An arginine on a β-strand lies at the heart of this site on large ribosomal subunit protein eL31 from Aeropyrum pernix. Both chains of the starting binder, an antibody Fv, reach it.

Target sequence: MPSEGTWVYVVNLRRVYWGRRTRRAIRAVRMVREFVRRHTKADEVVIDNELNNYIWSRSREKPPARVKIIVSIREEEPEEGGERIRKAVVRLAGRKLRPGRYKG

Starting Fv: VH: QVQLQQSGPRLVRPSQTLSLTCAISGDSVSSNSAAWSWIRQSPSRGLEWLGRTYYRSDWYNDYAVSVKSRITVNPDTSRNQFTLQLNSVTPEDTALYYCARHDFDSLGYYFDYWGQGTLVTVSS VL: QSALTQPASVSGSPGQSITISCTGTSSDVGGWNYVSWYQQHPDKAPKVLLYEVSNRPSGVSSRFSGSKSGNTASLTISGLQAEDQADYHCSSYTSDSTYVFGGGTKLTVL

Backbone model:
């Protein structure tokens, strides 16, 4: 798998409804972060404000059951030197994008 | 083909509200795939992103810190347009104002369609 | 938020390669993959040349390429042509969910 690129995923969030109602949206964002970390091997995952807004859009107790995301992966030095890290930036995908690998 | 057509007054007095309109054809202001921005350009500051509006189950806005206390960007779905309102203007708000579209279905954050530009002068 | 720093001007002769730098901070250029470059001819709206650091939209010449190292992004134009004479702007997404632009670079083709 290339070390960099762009991917579109659909993340199943239905498990957040099995837990406490007041923390469902917080857990949904955490599930997205962990999904991305697992599927891309990212060291750092940054969630875009638009995606966060979408997950919270109805209430903290009613996140969407599924969310389509765009994940952009780059390897970078995080600051003054140091080892390279694999950084994932995650945003909400448009309705027409199909899951899969897209060019970076 | 998406087109953005701007309108609004070109002269505004200090302390008044600058109001501009951007009419959209070839797309919908309520599209789940787009965000609608205002950007201005002046010789002293170059290009400056001001803010946006977009629809995701509800309407949302993001605004630049420098104007956040004075700016409102509103959609008008019945006319398929969006507006800029910038309150309490000063001569430093004199600039060429653009509206622009950001396509969320694209793979990057960039502005693919721009309006024609409206030069607004703030002067007593 | 810090403005992105670009050289005010750069020049080159036809056929040469030139590079324009764009320096930000870890909160924008260094922290995100969303650096874009725009070309602007006089009296025209900006036109995107590159997005996501190095990707070219359809219709943009392969003479335009981009890269990023640390907090600095670079636009390289190879095989300079007279029509490349224009203003060039970089932009970046920020940690505050906003956008910032560089001050712009005027390219003169000698």
């Amino acid at each position: 798998m290339p070390s960099e690129g762009t991917w579109v995923y659909v993340v199943n969030l239905r498990r957040v409804y099995w837990g406490r109602r007041t923390r469902r949206a917080i857990r949904a964002v955490r599930m997205v972060r962990e999904f991305v970390r697992r599927h891309t091997k990212a060291d750092e995952v940054v969630i875009d404000n638009e995606l966060n807004n979408y997950i919270w859009s109805r209430s903290r107790e009613k996140p969407p059951a599924r969310v389509k995301i765009i994940v952009s992966i780059r390897e970078e030095e995080p600051e003054e030197g140091g080892e390279r890290i694999r950084k994932a930036v995650v945003r909400l995908a448009g309705r027409k994008l199909r899951p899969g690998r897209y060019k970076g | 083909q998406v087109q953005l057509q701007q309108s609004g007054p070109r002269l505004v007095r200090p302390s008044q509200t600058l109001s501009l309109t951007c009419a959209i054809s070839g797309d919908s202001v309520s599209s789940n795939s787009a965000a609608w921005s205002w950007i201005r350009q002046s010789p002293s500051r170059g290009l400056e992103w001001l803010g946006r509006t977009y629809y995701r189950s509800d309407w949302y806005n993001d605004y630049a810190v420098s104007v956040k206390s004075r700016i409102t960007v509103n959609p008008d779905t019945s006319r398929n347009q969006f507006t800029l309102q910038l309150n309490s203007v000063t001569p430093e708000d004199t600039a060429l104002y653009y509206c622009a579209r950001h396509d969320f279905d694209s793979l990057g954050y960039y502005f693919d369609y721009w309006g024609q530009g409206t030069l607004v002068t703030v002067s007593s | 938020q810090s403005a992105l720093t670009q050289p005010a001007s750069v020049s080159g002769s036809p056929g040469q390669s030139i590079t324009i730098s764009c320096t930000g901070t870890s909160s924008d250029v260094g922290g995100w993959n969303y650096v874009s470059w725009y070309q602007q001819h006089p009296d025209k709206a900006p036109k995107v040349l590159l997005y996501e650091v190095s990707n070219r939209p359809s219709g943009v010449s392969s003479r335009f390429s981009g890269s990023k190292s640390g907090n600095t992004a670079s636009l390289t134009i190879s095989g300079l042509q007279a029509e490349d004479q224009a203003d060039y702007h970089c932009s970046s997404y920020t940690s505050d969910s906003t956008y910032v632009f560089g001050g712009g670079t005027k390219l003169t083709v000698l």

All structures here are computed, and every effect on binding is a prediction drawn from them, not a measurement. Numbering runs sequentially along each chain, without an antibody numbering scheme. Binder residues are labelled heavy or light, and unlabelled residues belong to the target.

That arginine, Arg91, initially meets the CDR-H3 loop and light Tyr34. Around it, the site offers acidic Asp48 and Glu50, basic Arg74 and Arg95, and a largely nonpolar patch near Tyr102. Each step modifies the reference, the best design so far, beginning with the starting Fv.

## Step 1: Beside Arg91

What does heavy Leu107Asp/light Tyr34Leu do?

Result: Predicted binding is about unchanged, and the reference stays. Heavy Asp107 keeps the backbone hydrogen bond to Arg91, trades packing against Tyr102 for Ile70, and bonds to the Gly94 backbone. Light Leu34, lacking a hydroxyl, rests against Arg91 instead of hydrogen-bonding to it. The binder shifts, and gains and losses may cancel.

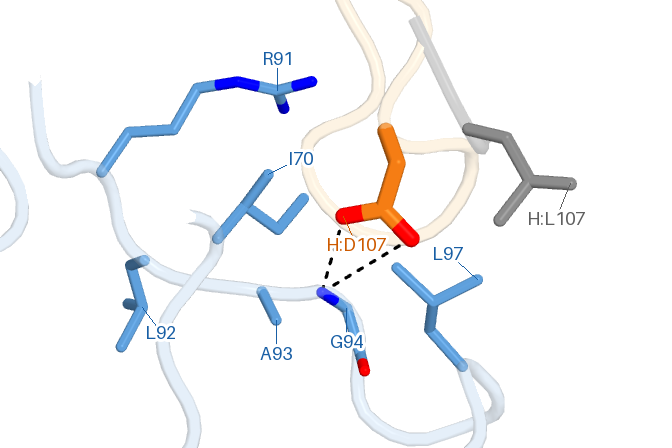
Heavy Leu107Asp near Ile70, Arg91 and Gly94, with the old binder overlaid on the new pose, the old side chain gray, the new orange and target residues blue. Here and below, any dashes link polar atoms that lie close in one sampled model; a bond that most other predictions lack is treated as absent in the text.

## Step 2: CDR-H3 and CDR-L1

How does heavy Phe104Tyr/heavy Leu107Glu/light Trp32Phe fare?

Result: It underperforms in silico. The original residues touch Glu50, Tyr102 and the pair Val46 and Val89, respectively. The variant cannot be placed reliably on the target, so its contacts offer no explanation.

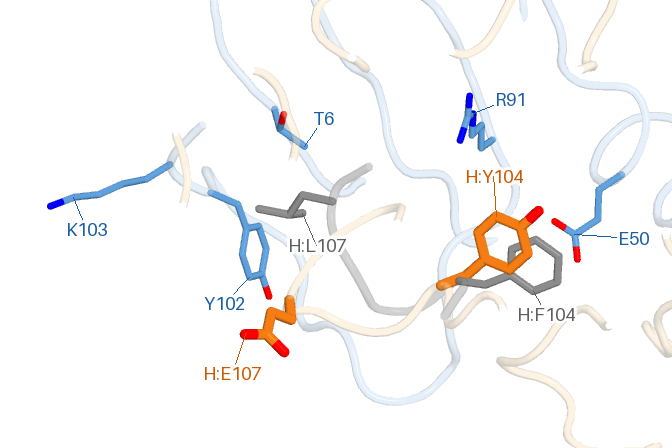
Heavy Phe104Tyr/heavy Leu107Glu with Glu50, Arg91 and Tyr102.

## Step 3: An indole and an acid

What about heavy Phe104Trp/heavy Leu107Glu?

Result: The pair is predicted to diminish binding. Again no dependable pose emerges. Glutamate may be a poor substitute for leucine against the Tyr102 ring, but the bulkier residue beside Glu50 could also contribute.

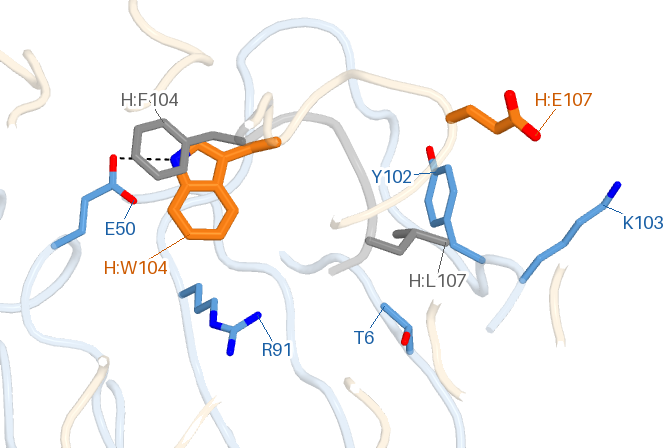
Heavy Phe104Trp/heavy Leu107Glu with Glu50, Arg91 and Tyr102.

## Step 4: Two tyrosines

What follows from heavy Phe104Tyr/heavy Leu107Tyr?

Result: This design slightly outperforms the reference in silico and replaces it. Heavy Tyr104 still lies against Glu50, now hydrogen-bonding to it and pairing backbones with Gly94. Heavy Tyr107 retains leucine's contacts, extends to Thr6 and Lys103, and bonds to the Lys103 backbone. A ring with a polar tip plausibly suits both places, though neither change is tested alone.

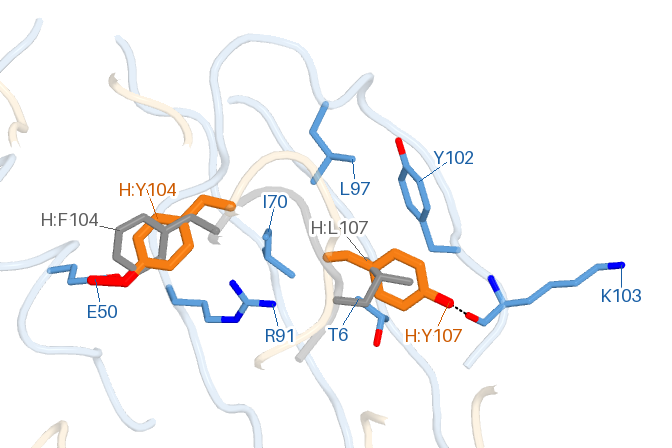
Heavy Phe104Tyr/heavy Leu107Tyr among Thr6, Glu50, Tyr102 and Lys103.

## Step 5: Exchanging CDR-L1 rings

How does heavy Tyr107Glu/light Trp32Tyr/light Tyr34Trp compare?

Result: It underperforms by a wide margin in silico. The changes remove the ring against Tyr102 and resize two aromatics that touch Val89. Lost packing is a possible cause, but there is no trustworthy pose to confirm it.

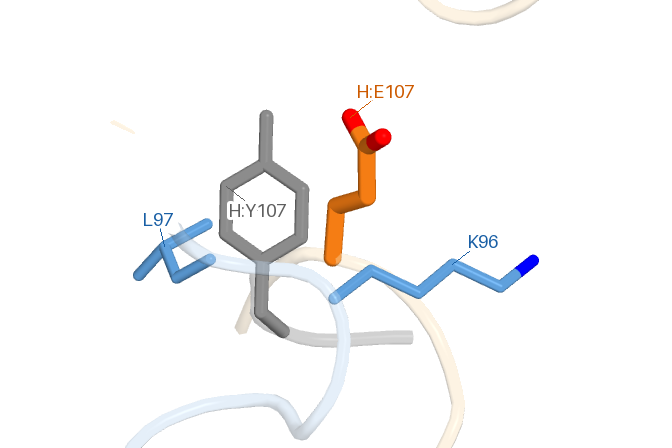
Heavy Tyr107Glu with Lys96 and Leu97, the old binder overlaid on the new pose.

## Step 6: CDR-H3 neighbors

What happens with heavy Ser106Tyr/heavy Tyr107Glu?

Result: These changes are predicted to diminish binding sharply. Heavy Ser106 has no persistent contact to lose, whereas heavy Tyr107 spans Thr6, Tyr102 and Lys103. The new pose is uncertain, as in every variant carrying heavy Glu107. That casts suspicion on the glutamate, although aspartate's tolerance in step 1 argues against charge alone.

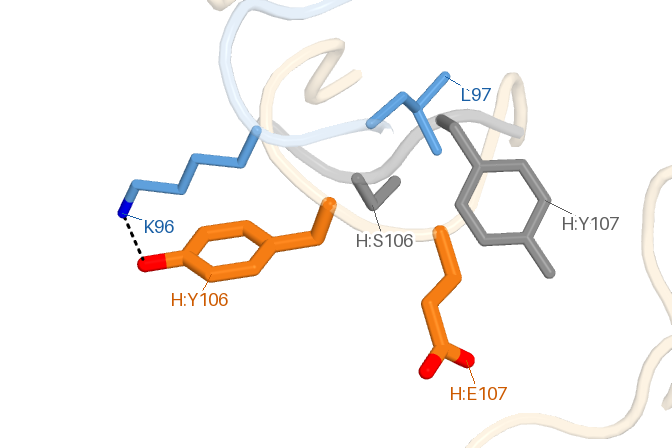
Heavy Ser106Tyr/heavy Tyr107Glu with Lys96 and Leu97, the old binder superposed on the new pose.

## Step 7: CDR-H1 and CDR-L2

What is the effect of heavy Asn32Asp/light Glu52Tyr?

Result: The pair is predicted to boost binding and is carried forward. Both old residues only graze the target. Heavy Asp32 now forms a salt bridge with Arg95, while light Tyr52 hydrogen-bonds to Thr6 and Ser72 and lies against Thr6 and Gly104. Together these gains appear to outweigh losses elsewhere, including heavy Tyr107's backbone bond to Arg91.

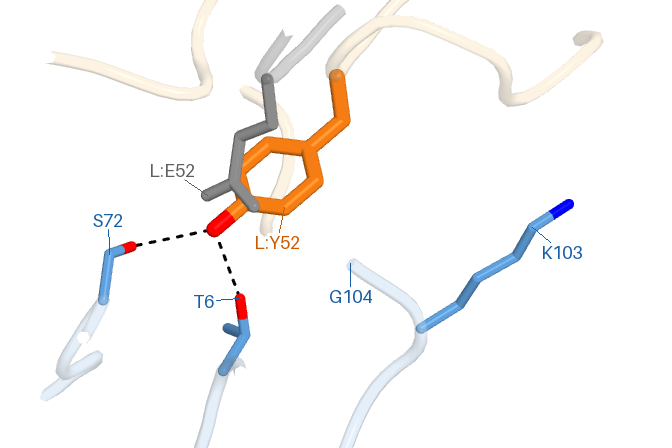
Light Glu52Tyr beside Thr6, Ser72 and Gly104.

## Step 8: Charges and a hydroxyl

Where does heavy Asp58Lys/heavy Tyr107Phe/light Asn33Asp lead?

Result: In silico, it underperforms badly. Heavy Asp58 and light Asn33 make only glancing contacts, with Ser57 and Gly104 respectively, and phenylalanine lacks the hydroxyl that bonds to the Lys103 backbone. Without a reliable pose, the cause remains open.

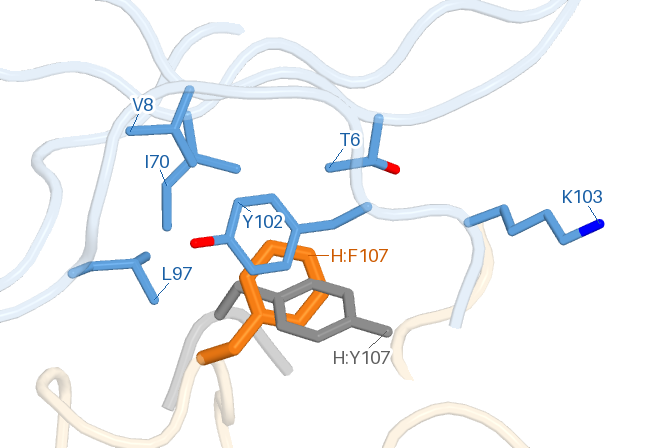
Heavy Tyr107Phe with Thr6, Tyr102 and Lys103.

## Step 9: Redistributing aromatics

How does heavy Tyr107Trp/light Tyr52Glu/light Ser95Tyr perform?

Result: The combination is predicted to diminish binding. Heavy Trp107 gives up Lys103 but reaches Val8, Ile70 and Leu97, and light Tyr95 adds packing against Lys87 and Val89. Light Glu52, however, loses the hydrogen bonds to Thr6 and Ser72, making it the likeliest liability.

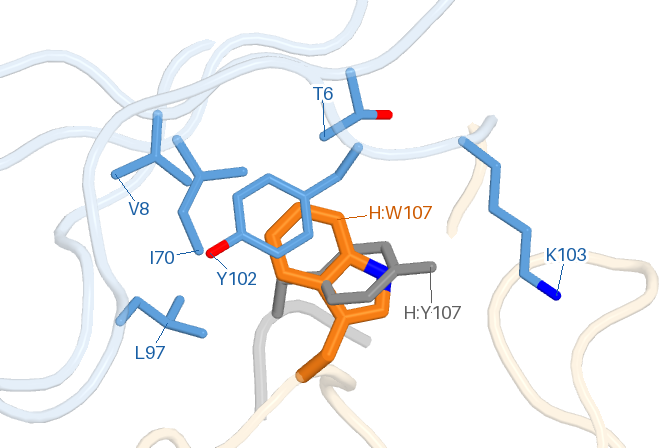
Heavy Tyr107Trp among Val8, Ile70, Leu97 and Tyr102.

## Step 10: Both CDR3 loops

What comes of heavy His102Tyr/heavy Tyr107Phe/light Ser95Tyr?

Result: It roughly matches the reference in silico and is not kept. Heavy Tyr102 hydrogen-bonds to Glu50, where histidine merely brushes Arg91, and light Tyr95 gains bonds to Glu76 and Lys87. Heavy Phe107 exchanges Lys103 for Ile70 and Leu97. The added hydrogen bonds bring no clear net benefit.

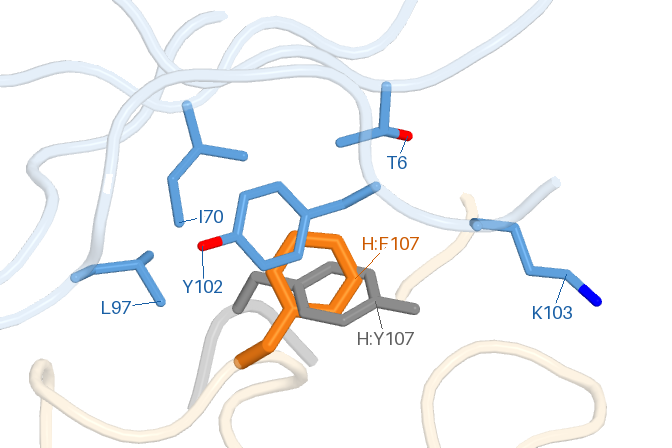
Heavy Tyr107Phe near the target's Ile70, Leu97, Tyr102 and Lys103.

## Step 11: A smaller CDR-H2 residue

Does heavy Tyr60Thr make a difference?

Result: Predicted binding holds about level, leaving the reference in place. Threonine touches Asn53 just as tyrosine does, while other contacts rearrange. The large ring therefore seems dispensable against this helix.

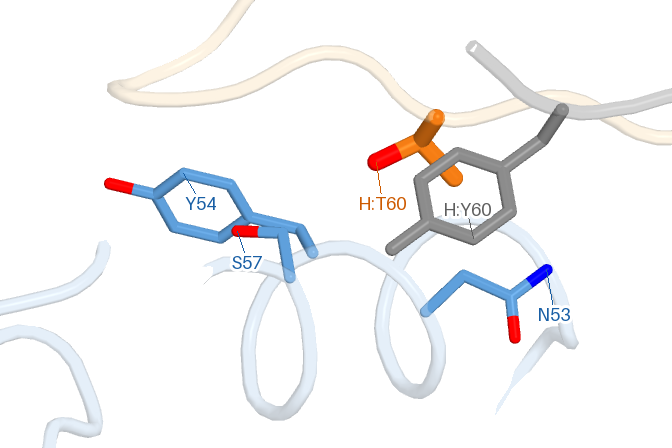
Heavy Tyr60Thr beside Asn53, Tyr54 and Ser57.

## Step 12: Two aspartates

What does light Asn33Asp/light Tyr52Asp do?

Result: The variant underperforms in silico. Light Asp33 gains a salt bridge with Arg74, but light Asp52 abandons Thr6 and Ser72 for a backbone bond to Lys103. As in step 9, an acid seems unable to replace the tyrosine's reach and packing surface.

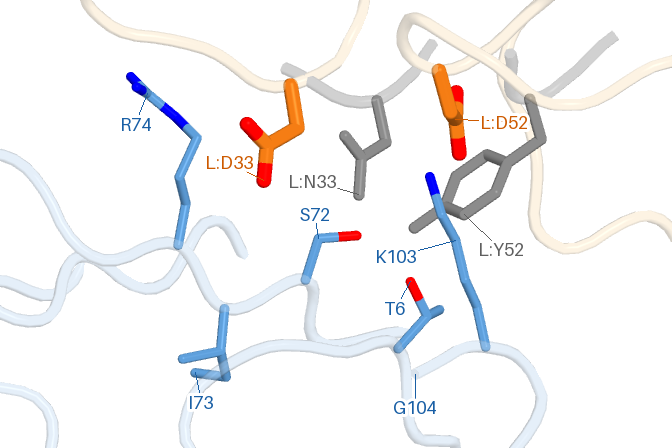
Light Asn33Asp/light Tyr52Asp with Thr6, Ser72, Arg74 and Lys103.

## Step 13: Larger side chains and an acid

How does heavy Tyr109Trp/light Asn33Asp/light Ser95Tyr/light Tyr99Trp fare?

Result: The set is predicted to boost binding slightly and becomes the reference. Light Asp33 pairs with Arg74, this time with light Tyr52 intact. Light Tyr95 reaches Val46 and hydrogen-bonds to Lys87, which serine does not. Heavy Trp109 stays against Arg91 but loses Ile70 and the Leu92 backbone bond, and light Trp99 makes no lasting contact. The new polar pairings may supply the gain, but no change is isolated.

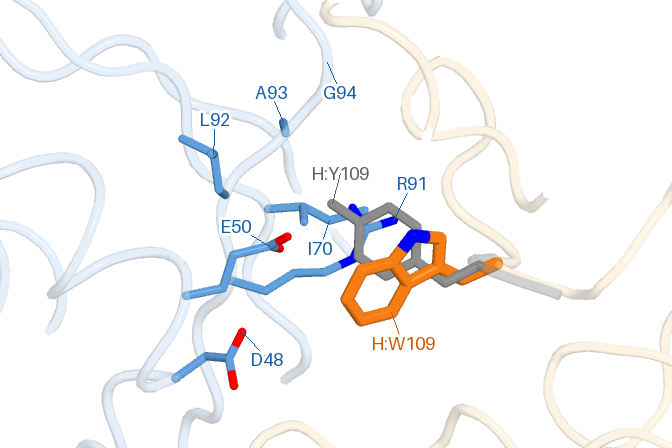
Heavy Tyr109Trp near Ile70, Arg91 and Leu92.

## Step 14: An acid in CDR-H2

What is the effect of heavy Ser57Asp?

Result: The designs are about even in silico, so the reference stands. Serine skims Tyr54 and Ser57 of the target, whereas aspartate forms a salt bridge with Arg95. Meanwhile light Tyr52 loses its Thr6 packing and Ser72 bond, perhaps offsetting the gain.

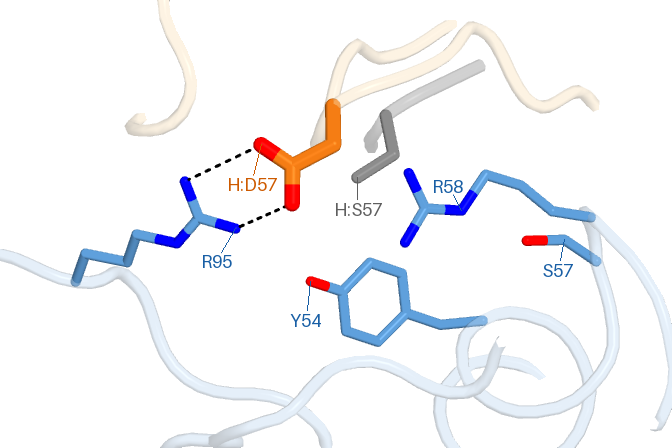
Heavy Ser57Asp with the target's Tyr54, Ser57, Arg58 and Arg95.

## Step 15: An acid in CDR-H1

How does heavy Ser33Glu compare?

Result: Predicted binding hardly moves, and the change is dropped. Glutamate replaces a faint Lys96 contact with packing against Gly94 and Arg95, bonding to both the charged group and backbone of Arg95. Heavy Tyr104 loses its backbone pairing with Gly94. With heavy Asp32 already present, another acid for Arg95 may add little.

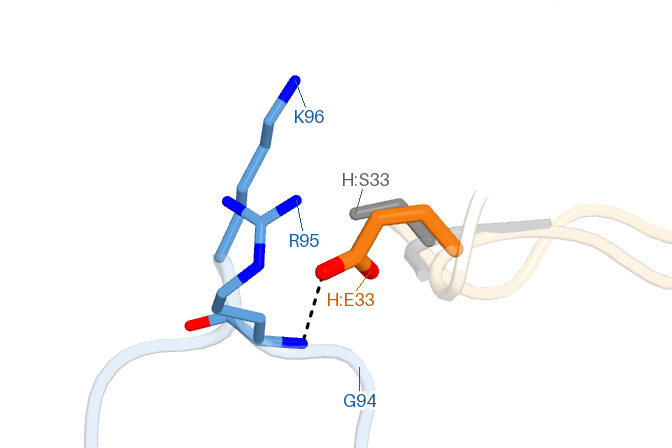
Heavy Ser33Glu beside Gly94, Arg95 and Lys96.

## Step 16: Trimming polar groups

What happens with heavy Tyr107Phe/light Asp96Ser?

Result: It performs about equally in silico, and the reference remains. Heavy Phe107 holds on to Tyr102 and Arg91 while releasing Ile70 and Lys103. Light Ser96 forfeits only a marginal touch on Asn49. The heavy Tyr107 hydroxyl appears unnecessary in this setting.

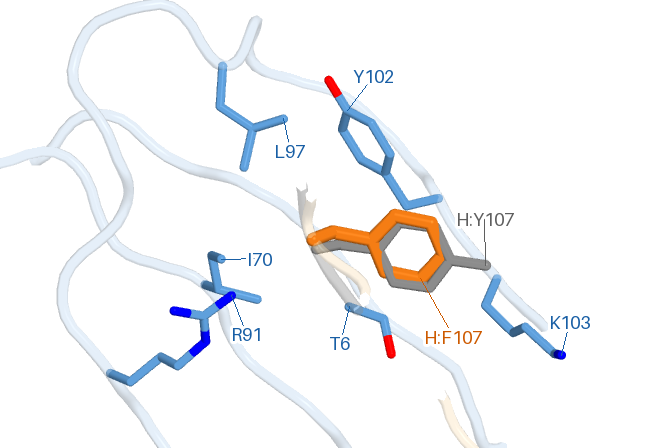
Heavy Tyr107Phe with Ile70, Arg91, Tyr102 and Lys103.

## Step 17: Three aromatic positions

What follows from heavy Tyr107Phe/heavy Trp109Tyr/light Tyr52Glu?

Result: The trio is predicted to diminish binding greatly. Heavy Phe107 still occupies the nonpolar patch, though without its Arg91 backbone bond, and heavy Tyr109 keeps Arg91 while bonding to Glu50. Light Glu52 loses the tyrosine's hold on Thr6, Ser72 and Lys103, again making it the main suspect.

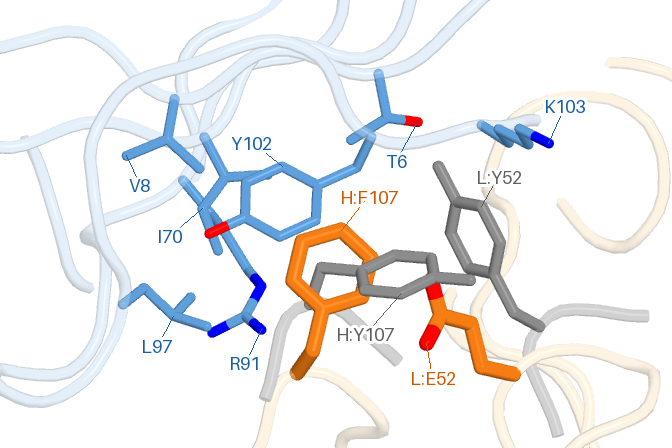
Heavy Tyr107Phe/light Tyr52Glu with Thr6, Ile70, Tyr102 and Lys103.

## Step 18: Two rings and a threonine

What about heavy Tyr107Phe/heavy Trp109Tyr/light Ser36Thr?

Result: It roughly ties in silico and is not adopted. Heavy Phe107 retains Ile70, Tyr102 and Arg91, and heavy Tyr109 again bonds to Glu50. Neither residue at light 36 steadily touches the target. Since the heavy changes match step 17, the comparison points to light Tyr52Glu as the source of that loss.

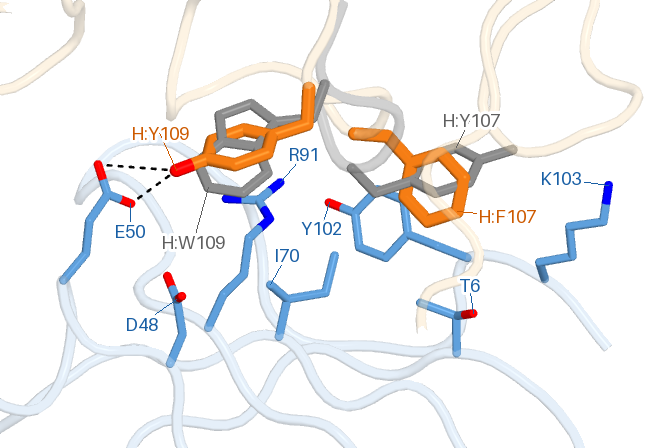
Heavy Tyr107Phe/heavy Trp109Tyr among Glu50, Ile70, Arg91 and Tyr102.

## Step 19: An indole and a threonine

How does heavy Tyr107Trp/light Ser36Thr perform?

Result: It outperforms the reference in silico and takes its place. Heavy Trp107 keeps Tyr102, Lys103 and the Arg91 backbone bond, exchanging Ile70 for Thr6 and Leu97. Its broad indole plausibly covers this patch better. Light Thr36 remains out of steady contact, though an indirect contribution is possible.

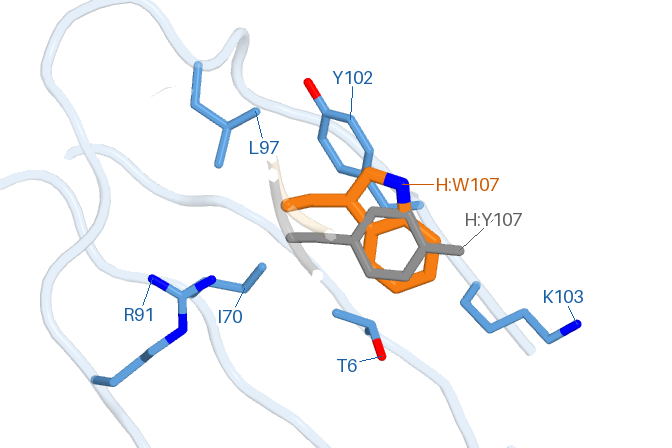
Heavy Tyr107Trp among Thr6, Leu97, Tyr102 and Lys103.

## What the predictions favor

The step 19 design is the best overall. It far outperforms the start in silico, with moderate confidence in its modeled interface. It carries heavy Asn32Asp/Phe104Tyr/Leu107Trp/Tyr109Trp and light Asn33Asp/Ser36Thr/Glu52Tyr/Ser95Tyr/Tyr99Trp.

Final Fv: VH: QVQLQQSGPRLVRPSQTLSLTCAISGDSVSSDSAAWSWIRQSPSRGLEWLGRTYYRSDWYNDYAVSVKSRITVNPDTSRNQFTLQLNSVTPEDTALYYCARHDYDSWGWYFDYWGQGTLVTVSS VL: QSALTQPASVSGSPGQSITISCTGTSSDVGGWDYVTWYQQHPDKAPKVLLYYVSNRPSGVSSRFSGSKSGNTASLTISGLQAEDQADYHCSSYTYDSTWVFGGGTKLTVL

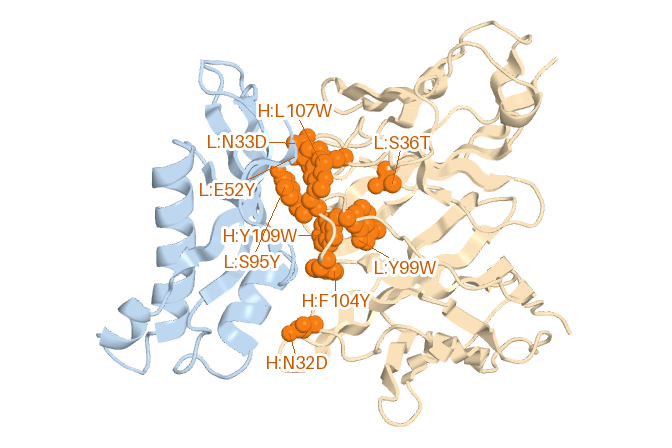
The whole final complex, with the target pale blue, the binder pale orange and side chains that differ from the start as orange spheres.

The predictions favor an aromatic interface around Arg91, which is flanked by heavy Trp109, light Trp32 and light Tyr34 and bonded by the backbone of heavy 107. That position prefers a large ring against Thr6, Leu97, Tyr102 and Lys103, with tryptophan in the best design. Tyrosine suits places that offer both packing and a hydrogen bond: most clearly light 52 at Thr6 and Ser72, and more tentatively heavy 104 at Glu50 and light 95 at Val46 and Lys87.

Acids appear to fit where they meet an arginine, as heavy Asp32 does with Arg95 and light Asp33 with Arg74, but further acids near Arg95 bring no predicted gain. The models argue against glutamate at heavy 107 and either acid at light 52, although each of these substitutions comes alongside other changes.